Mutating an antibody Fv against Coxiella burnetii trigger factor

The starting design is an antibody Fv that rests its CDR-H3 loop on the FKBP-type PPIase domain of Coxiella burnetii trigger factor. All structures, and all verdicts on binding, are computed rather than measured.

Target: DDRVIIDFEGTLDGKPFERGSAKDFQLELGSKRMIAGFEEGIEGMKPGESKALDITFPADYPSEDLAGKAAVFNITLQKVMAPELP

Starting design: VH: EVQLVESGGGLVKPGGSLRLSCAASGFIFVNYDMHWVRQTPEKRLEWVATIKHDGSETYFPDSVKGRFTISRDNAKNSLYLQMNSLRAEDTAVYYCARLDTNPLFPFEHYEDVWGQGTTVTVSS VL: DIVMTQTPLSLSVTPGQPASISCKSSQRLLDSYGLNYLNWYLQKPGQSPQLLIYYAKVRASGVPDRFSGSGSGTDFTLKISRVEAEDVGVYYCMQSLTTSYTFGGGTKVEIK

Predicted starting complex, target first:
Amino acid sequence: DDRVIIDFEGTLDGKPFERGSAKDFQLELGSKRMIAGFEEGIEGMKPGESKALDITFPADYPSEDLAGKAAVFNITLQKVMAPELP
Amino acid sequence: EVQLVESGGGLVKPGGSLRLSCAASGFIFVNYDMHWVRQTPEKRLEWVATIKHDGSETYFPDSVKGRFTISRDNAKNSLYLQMNSLRAEDTAVYYCARLDTNPLFPFEHYEDVWGQGTTVTVSS
Amino acid sequence: DIVMTQTPLSLSVTPGQPASISCKSSQRLLDSYGLNYLNWYLQKPGQSPQLLIYYAKVRASGVPDRFSGSGSGTDFTLKISRVEAEDVGVYYCMQSLTTSYTFGGGTKVEIK
């Protein structure tokens, strides 16, 4: 339920790929908005901490060029915030 | 519950102005580009405006460029459409919409949100 | 602008029978990542449009599996394997490849 603010950069074979990166992105933990492993990898991080996550895109991902591919997401946790009121 | 609610529609004479509002709730408004889409009396759908999530860029079709302005207030979760120099062909139901048209790749799924619409009639 | 042409303009279907709607674009909608920027919407009577299919073939959340999308490049098809009464409405395709989004003219589906 907590909201986090993160930066992330996705790479394939060490190269950034289009639409794989964001800065100051707000994410509500538990929303299941991100592919498997992404939100789980953020759990337990402290503000200011950076972490590299190894995540494989689902085999049925809509992009054929990404489906089943192993990516590395470099994530920096900027802030942890209370859930925003409706 | 994710919701978009439009207001401000009405009857206006050609050459007049109207300002439409859209109140958003149930999602992180600041993360999303926002859009206005209109539906003509003939039931055609026409995109009329986009504003980026941070307000940094706006886009319009030639049919309304220079006459319409889109703005947002992220602190109030609100989207606006200022319509000037209105013409009869601007008569439509105007929808506030969150169209997830260029999502970031690590997203698991995508979804759109549309309001119920507000009617604008431009008539002498 | 990318022109989107839908056929047929209307369709009268016996309940339980299949339906098929065509959408053709004036330009290719396929990107370098293999994604087709083509959405399908249904507008039921008295309601706002709702997303059925995105990226030409992926069903939106909550959409029954009797709806399927196919096609690539410039030619796209929406199929309803067994039409039900609640499927009545107007179906629209939309391209989002460019920031100048455009819709097809719509296909009205009725039950006979």

Binder residues carry H: (heavy) or L: (light), and target residues have no prefix. Numbering is sequential along each chain.

H:Pro106 sits in a hydrophobic pocket of Phe8, Met34, Ile35, Phe38 and Phe73. Beside it, H:Phe105 meets Phe17, Glu18, Arg19, Phe57 and Leu66, while H:Phe107 lies against Phe25, Arg33 and Met34. The light chain borders the target loop around Pro62. This design is the first incumbent, the best so far, from which each variant is made and against which it is judged.

Applying H:p.Phe105Tyr and H:p.Pro106Asn yields a binder predicted to equal the incumbent. Both residues leave their sites for the segment around Arg33 as the Fv repositions. The tie therefore compares different poses and says little about the pocket.

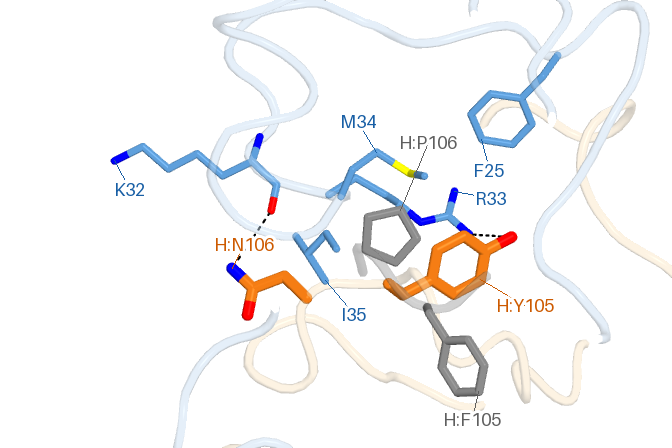
H:p.Phe105Tyr and H:p.Pro106Asn near Lys32, Arg33 and Met34, with old side chains gray (overlaid on the new pose), new ones orange and target residues blue. Each close-up shows one of several predicted models, with close polar atoms joined by dashes; the text counts only contacts that most of the models share.

For the H:p.Pro106Asp variant, predicted affinity stays level. The Fv again moves, leaving aspartate outside the pocket with a backbone hydrogen bond to Arg33, plausibly because burying its charge would be costly.

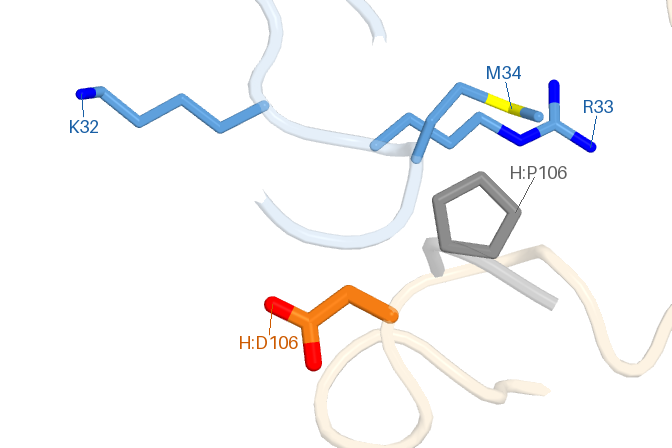
H:p.Pro106Asp near Lys32, Arg33 and Met34.

With H:p.Phe107Tyr and L:p.Tyr33Phe, modelled recognition equals the incumbent's. H:Tyr107 finds no lasting partner, and L:Phe33 only grazes Glu18 and Leu66, without the former hydrogen bonds. The contacts do not explain why these losses are tolerated.

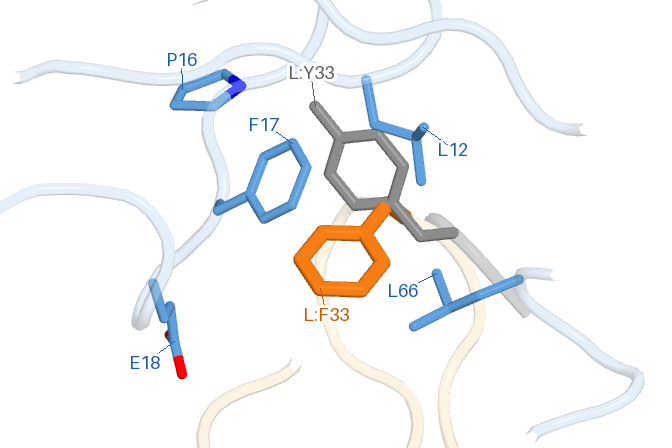
L:p.Tyr33Phe near Phe17, Glu18 and Leu66.

Together, H:p.Tyr32Asp, H:p.Leu104Asn, L:p.Tyr37Asn and L:p.Lys57Tyr yield a binder computed to be equivalent. Hydrogen bonds to Arg33 and Arg19, packing against Phe25 and a salt bridge to Glu64 disappear. Such polar contacts may add little when water can replace them.

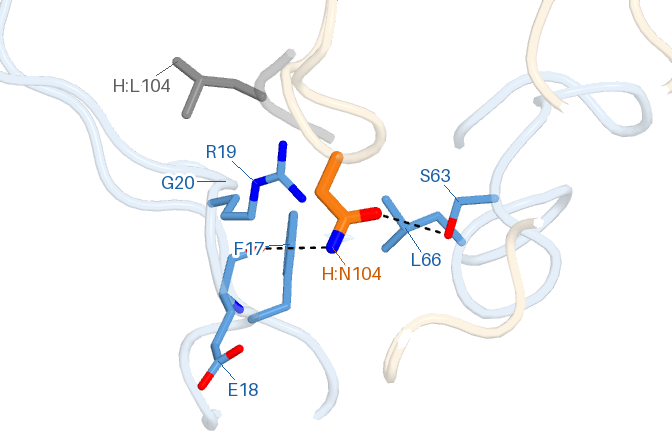
H:p.Leu104Asn near Glu18, Arg19 and Gly20.

For H:p.Tyr32Asp, H:p.Leu104Met, H:p.Glu108Leu and L:p.Tyr33Gly combined, expected affinity holds steady. Methionine trades Arg19 and Phe25 for Phe8 and Ala22, and leucine adds Ile35. This nonpolar contact may offset the lost tyrosine interactions. The starting design remains the incumbent.

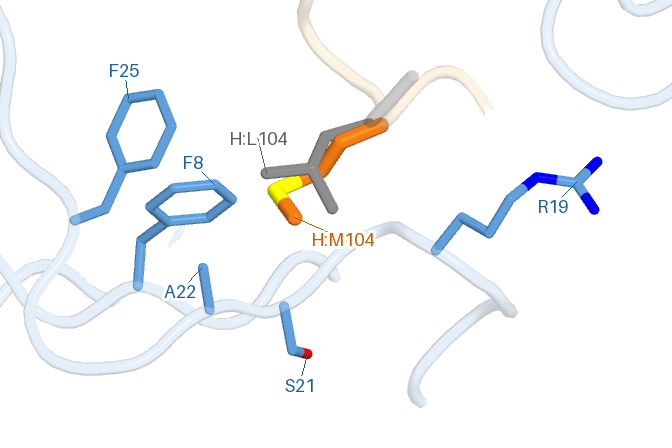
H:p.Leu104Met near Phe8, Ala22 and Phe25.

In the H:p.Pro106Val variant, predicted recognition improves, making it the incumbent. Valine keeps proline's contacts with Phe8, Met34, Phe38 and Phe73 and its backbone hydrogen bond to Ile35. Elsewhere, H:Glu111 gains a salt bridge to Arg33. A small branched side chain may suit the pocket while freeing the loop from proline's ring constraint.

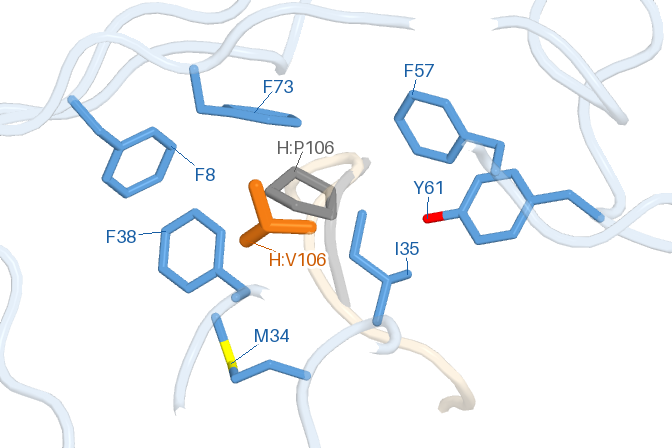
H:p.Pro106Val among Phe8, Met34, Phe38 and Phe73.

Introducing H:p.Asn102Glu and H:p.Phe105Ile yields a binder predicted to be looser. Glutamate touches Arg19 without asparagine's hydrogen bond. Isoleucine still finds hydrophobic partners, but H:Phe107 and H:Tyr110 lose their bonds to Tyr61, and the Arg33 salt bridge breaks. Either mutation could be responsible.

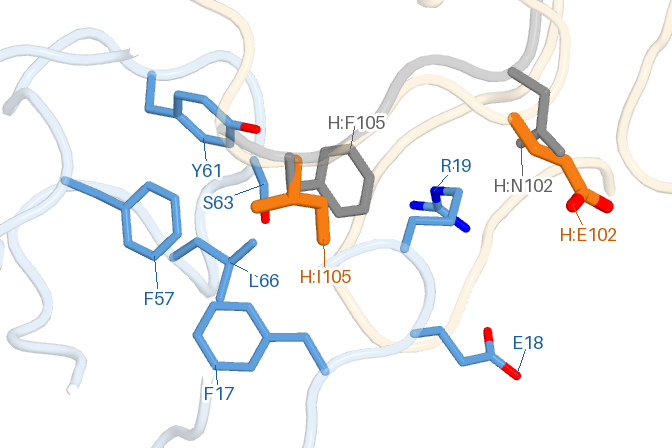
H:p.Asn102Glu and H:p.Phe105Ile near Phe17, Arg19 and Tyr61.

For the variant with H:p.Val106Trp, H:p.Phe107Val, H:p.Tyr110Ile and L:p.Leu35His, computed affinity falls sharply. Tryptophan reaches Phe25 instead of Phe38, perhaps too bulky to sit as valine does. H:Val107 only skims the target, H:Ile110 drops the Tyr61 bond, and L:His35 exchanges Pro62 contact for a Ser63 hydrogen bond. Their effects cannot be separated.

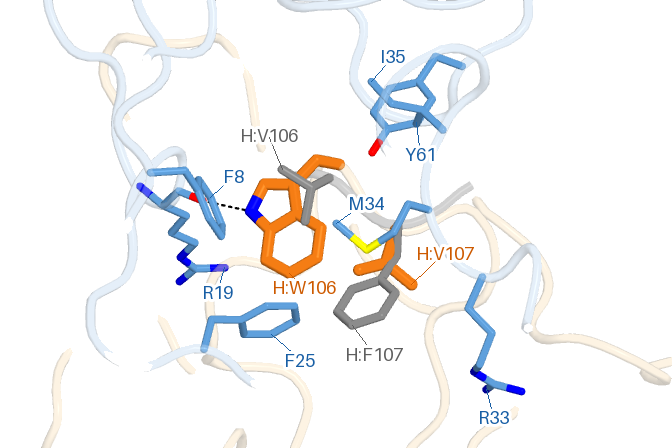
H:p.Val106Trp and H:p.Phe107Val near Phe8, Phe25 and Met34.

In the H:p.Phe105Ser variant, modelled recognition is poorer. Serine hydrogen-bonds to the Arg19 backbone and touches Phe57, but the ring's packing against Arg19, Tyr61, Ser63 and Leu66 is gone, as is the bond from H:Tyr110 to Tyr61. This single mutation suggests that an added hydrogen bond cannot replace a broad aromatic surface here.

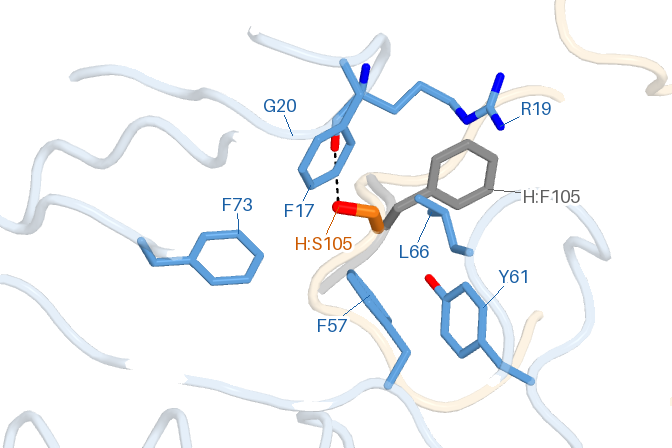
H:p.Phe105Ser near Arg19, Phe57 and Tyr61.

Applied together, H:p.Asn102Gln, H:p.Phe105Thr, H:p.Val106Arg and L:p.Tyr33His yield a binder expected to be looser. In an altered pose, arginine lies along Lys32 to Met34, outside the pocket. Glutamine and threonine make only glancing contacts, and histidine moves to Leu12, Phe17 and Leu66. Lost hydrophobic burial is a likely cause, although earlier repositioned variants tie with the starting design.

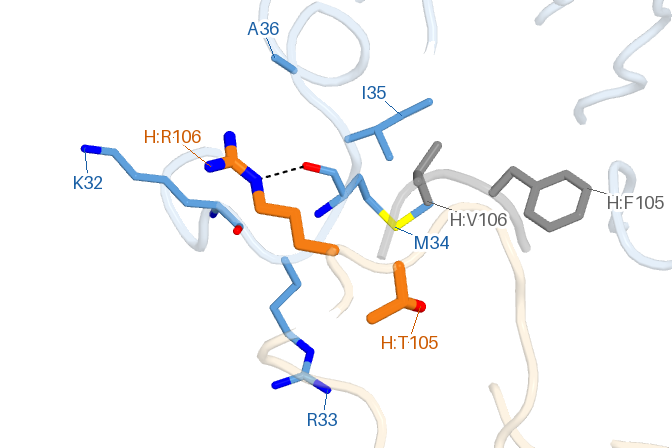
H:p.Phe105Thr and H:p.Val106Arg near Lys32, Arg33 and Met34.

For H:p.Phe105Asp, H:p.Phe107Met, H:p.His109Trp and L:p.Ser32Leu combined, predicted affinity drops steeply. Aspartate forms a salt bridge with Arg19 and tryptophan leans on Arg33, while leucine, like serine before it, hardly reaches Asp65. Methionine loses the firm contacts of H:Phe107. The gains apparently cannot repay the removal of both phenyl rings.

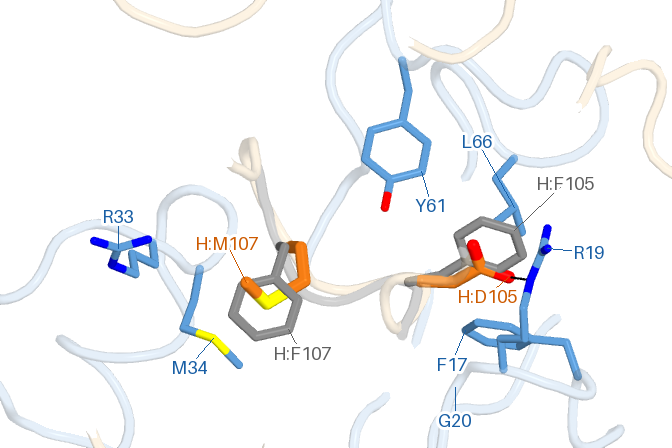
H:p.Phe105Asp and H:p.Phe107Met near Arg19, Arg33 and Met34.

With H:p.Phe105Ala and H:p.Val106Pro, computed recognition is poorer than in the incumbent. Alanine touches Phe17 and Phe57 but loses Leu66 and the backbone bond to Arg19. Proline resumes its original contacts. Since this reverses a favorable mutation, alanine's share of the loss is uncertain.

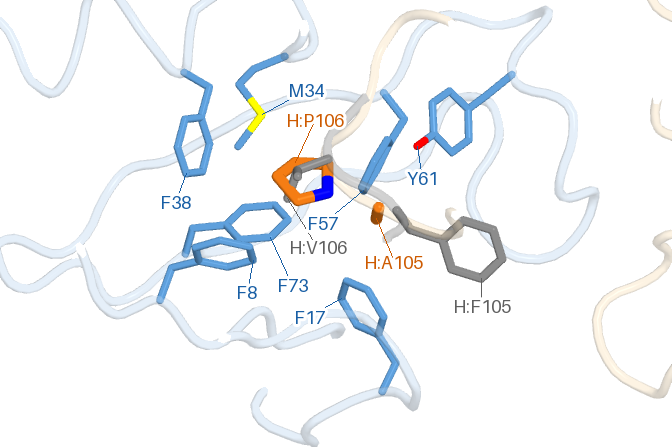
H:p.Phe105Ala and H:p.Val106Pro near Phe8, Phe17 and Phe57.

Applying H:p.Pro103Arg and H:p.Glu108Asp yields a binder predicted to be tighter, and both are carried forward. Aspartate keeps the Arg33 backbone bond and Ile35 contact and adds Met34. Arginine, replacing a proline that brushes Arg19, lies near the like charge of Arg33. Hydrogen bonds elsewhere are both gained and lost, so the contacts leave the improvement largely unexplained. The bond from H:Tyr110 to Tyr61 is among those lost, and so appears dispensable.

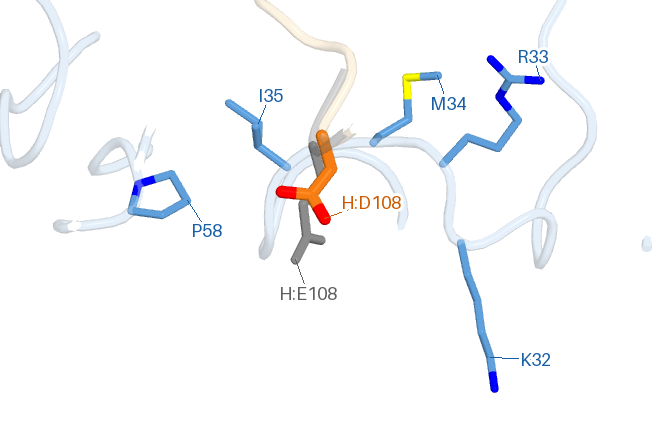
H:p.Glu108Asp near Arg33, Met34 and Ile35.

For the variant with H:p.Asp108Val, H:p.Tyr110Gln, L:p.Asn36Gln and L:p.Tyr37Asn, predicted affinity rises, and it becomes the incumbent. Valine keeps aspartate's contacts, and its nonpolar surface may better match Met34 and Ile35. The other new residues make no persistent contact, and L:Tyr37's bond to Arg19 is lost. Meanwhile H:Arg103 gains hydrogen bonds to Arg19 and Tyr61, and L:Tyr33 to Glu18. No single mutation can take the credit.

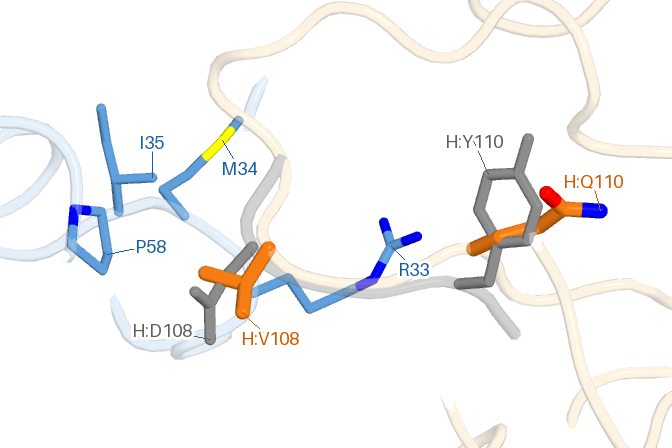
H:p.Asp108Val and H:p.Tyr110Gln with Arg33, Met34 and Ile35.

With H:p.Phe105Asp, H:p.Phe107Met, L:p.Gly34Asn and L:p.Tyr55Arg, modelled recognition is far poorer. Aspartate gives up packing with Phe17, Phe57 and Tyr61, and methionine with Phe25 and Arg33. L:Arg55 replaces a hydrogen bond to Arg19 with a like charge, while L:Asn34 stays marginal. Lost aromatic packing and repulsion probably both contribute.

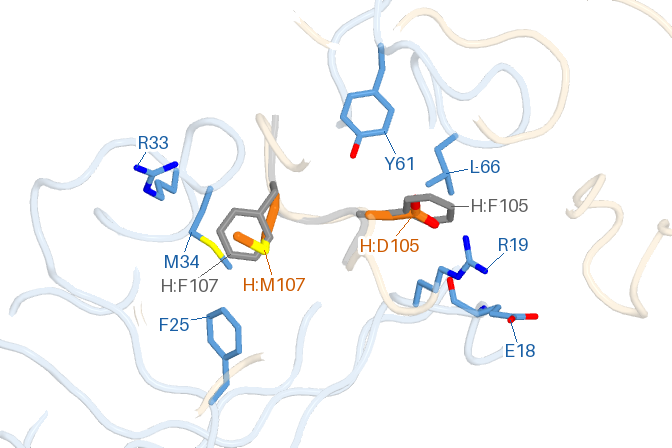
H:p.Phe105Asp and H:p.Phe107Met near Arg19, Phe25 and Tyr61.

The best design carries H:p.Pro103Arg, H:p.Pro106Val, H:p.Glu108Val, H:p.Tyr110Gln, L:p.Asn36Gln and L:p.Tyr37Asn. It is predicted to bind far better than the start, with a confidently modelled interface.

Final design: VH: EVQLVESGGGLVKPGGSLRLSCAASGFIFVNYDMHWVRQTPEKRLEWVATIKHDGSETYFPDSVKGRFTISRDNAKNSLYLQMNSLRAEDTAVYYCARLDTNRLFVFVHQEDVWGQGTTVTVSS VL: DIVMTQTPLSLSVTPGQPASISCKSSQRLLDSYGLQNLNWYLQKPGQSPQLLIYYAKVRASGVPDRFSGSGSGTDFTLKISRVEAEDVGVYYCMQSLTTSYTFGGGTKVEIK

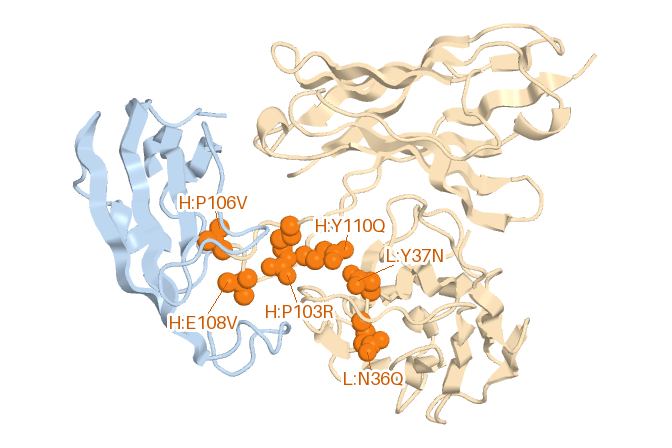
The final complex, with the target pale blue, the binder pale orange and the mutated side chains as orange spheres.

For this target, the predictions favor a hydrophobic CDR-H3 tip held by backbone hydrogen bonds to Arg19, Arg33, Ile35 and Tyr61. The clearest preferences are a compact valine at H:106, in the phenylalanine-lined pocket, and phenylalanine at H:105, between Arg19 and Leu66. Combined variants also support phenylalanine at H:107, valine at H:108 beside Met34 and Ile35, and arginine at H:103 within reach of Tyr61. Outlying polar contacts, such as those of H:Tyr32, L:Tyr37 and L:Lys57, appear more forgiving.

The predictions disfavor smaller or charged replacements for H:Phe105 and, less certainly, bulky or positive residues at H:106, loss of the ring at H:107, and a positive charge at L:55 facing Arg19. Polar residues at H:106 leave the pocket even when predicted binding holds level.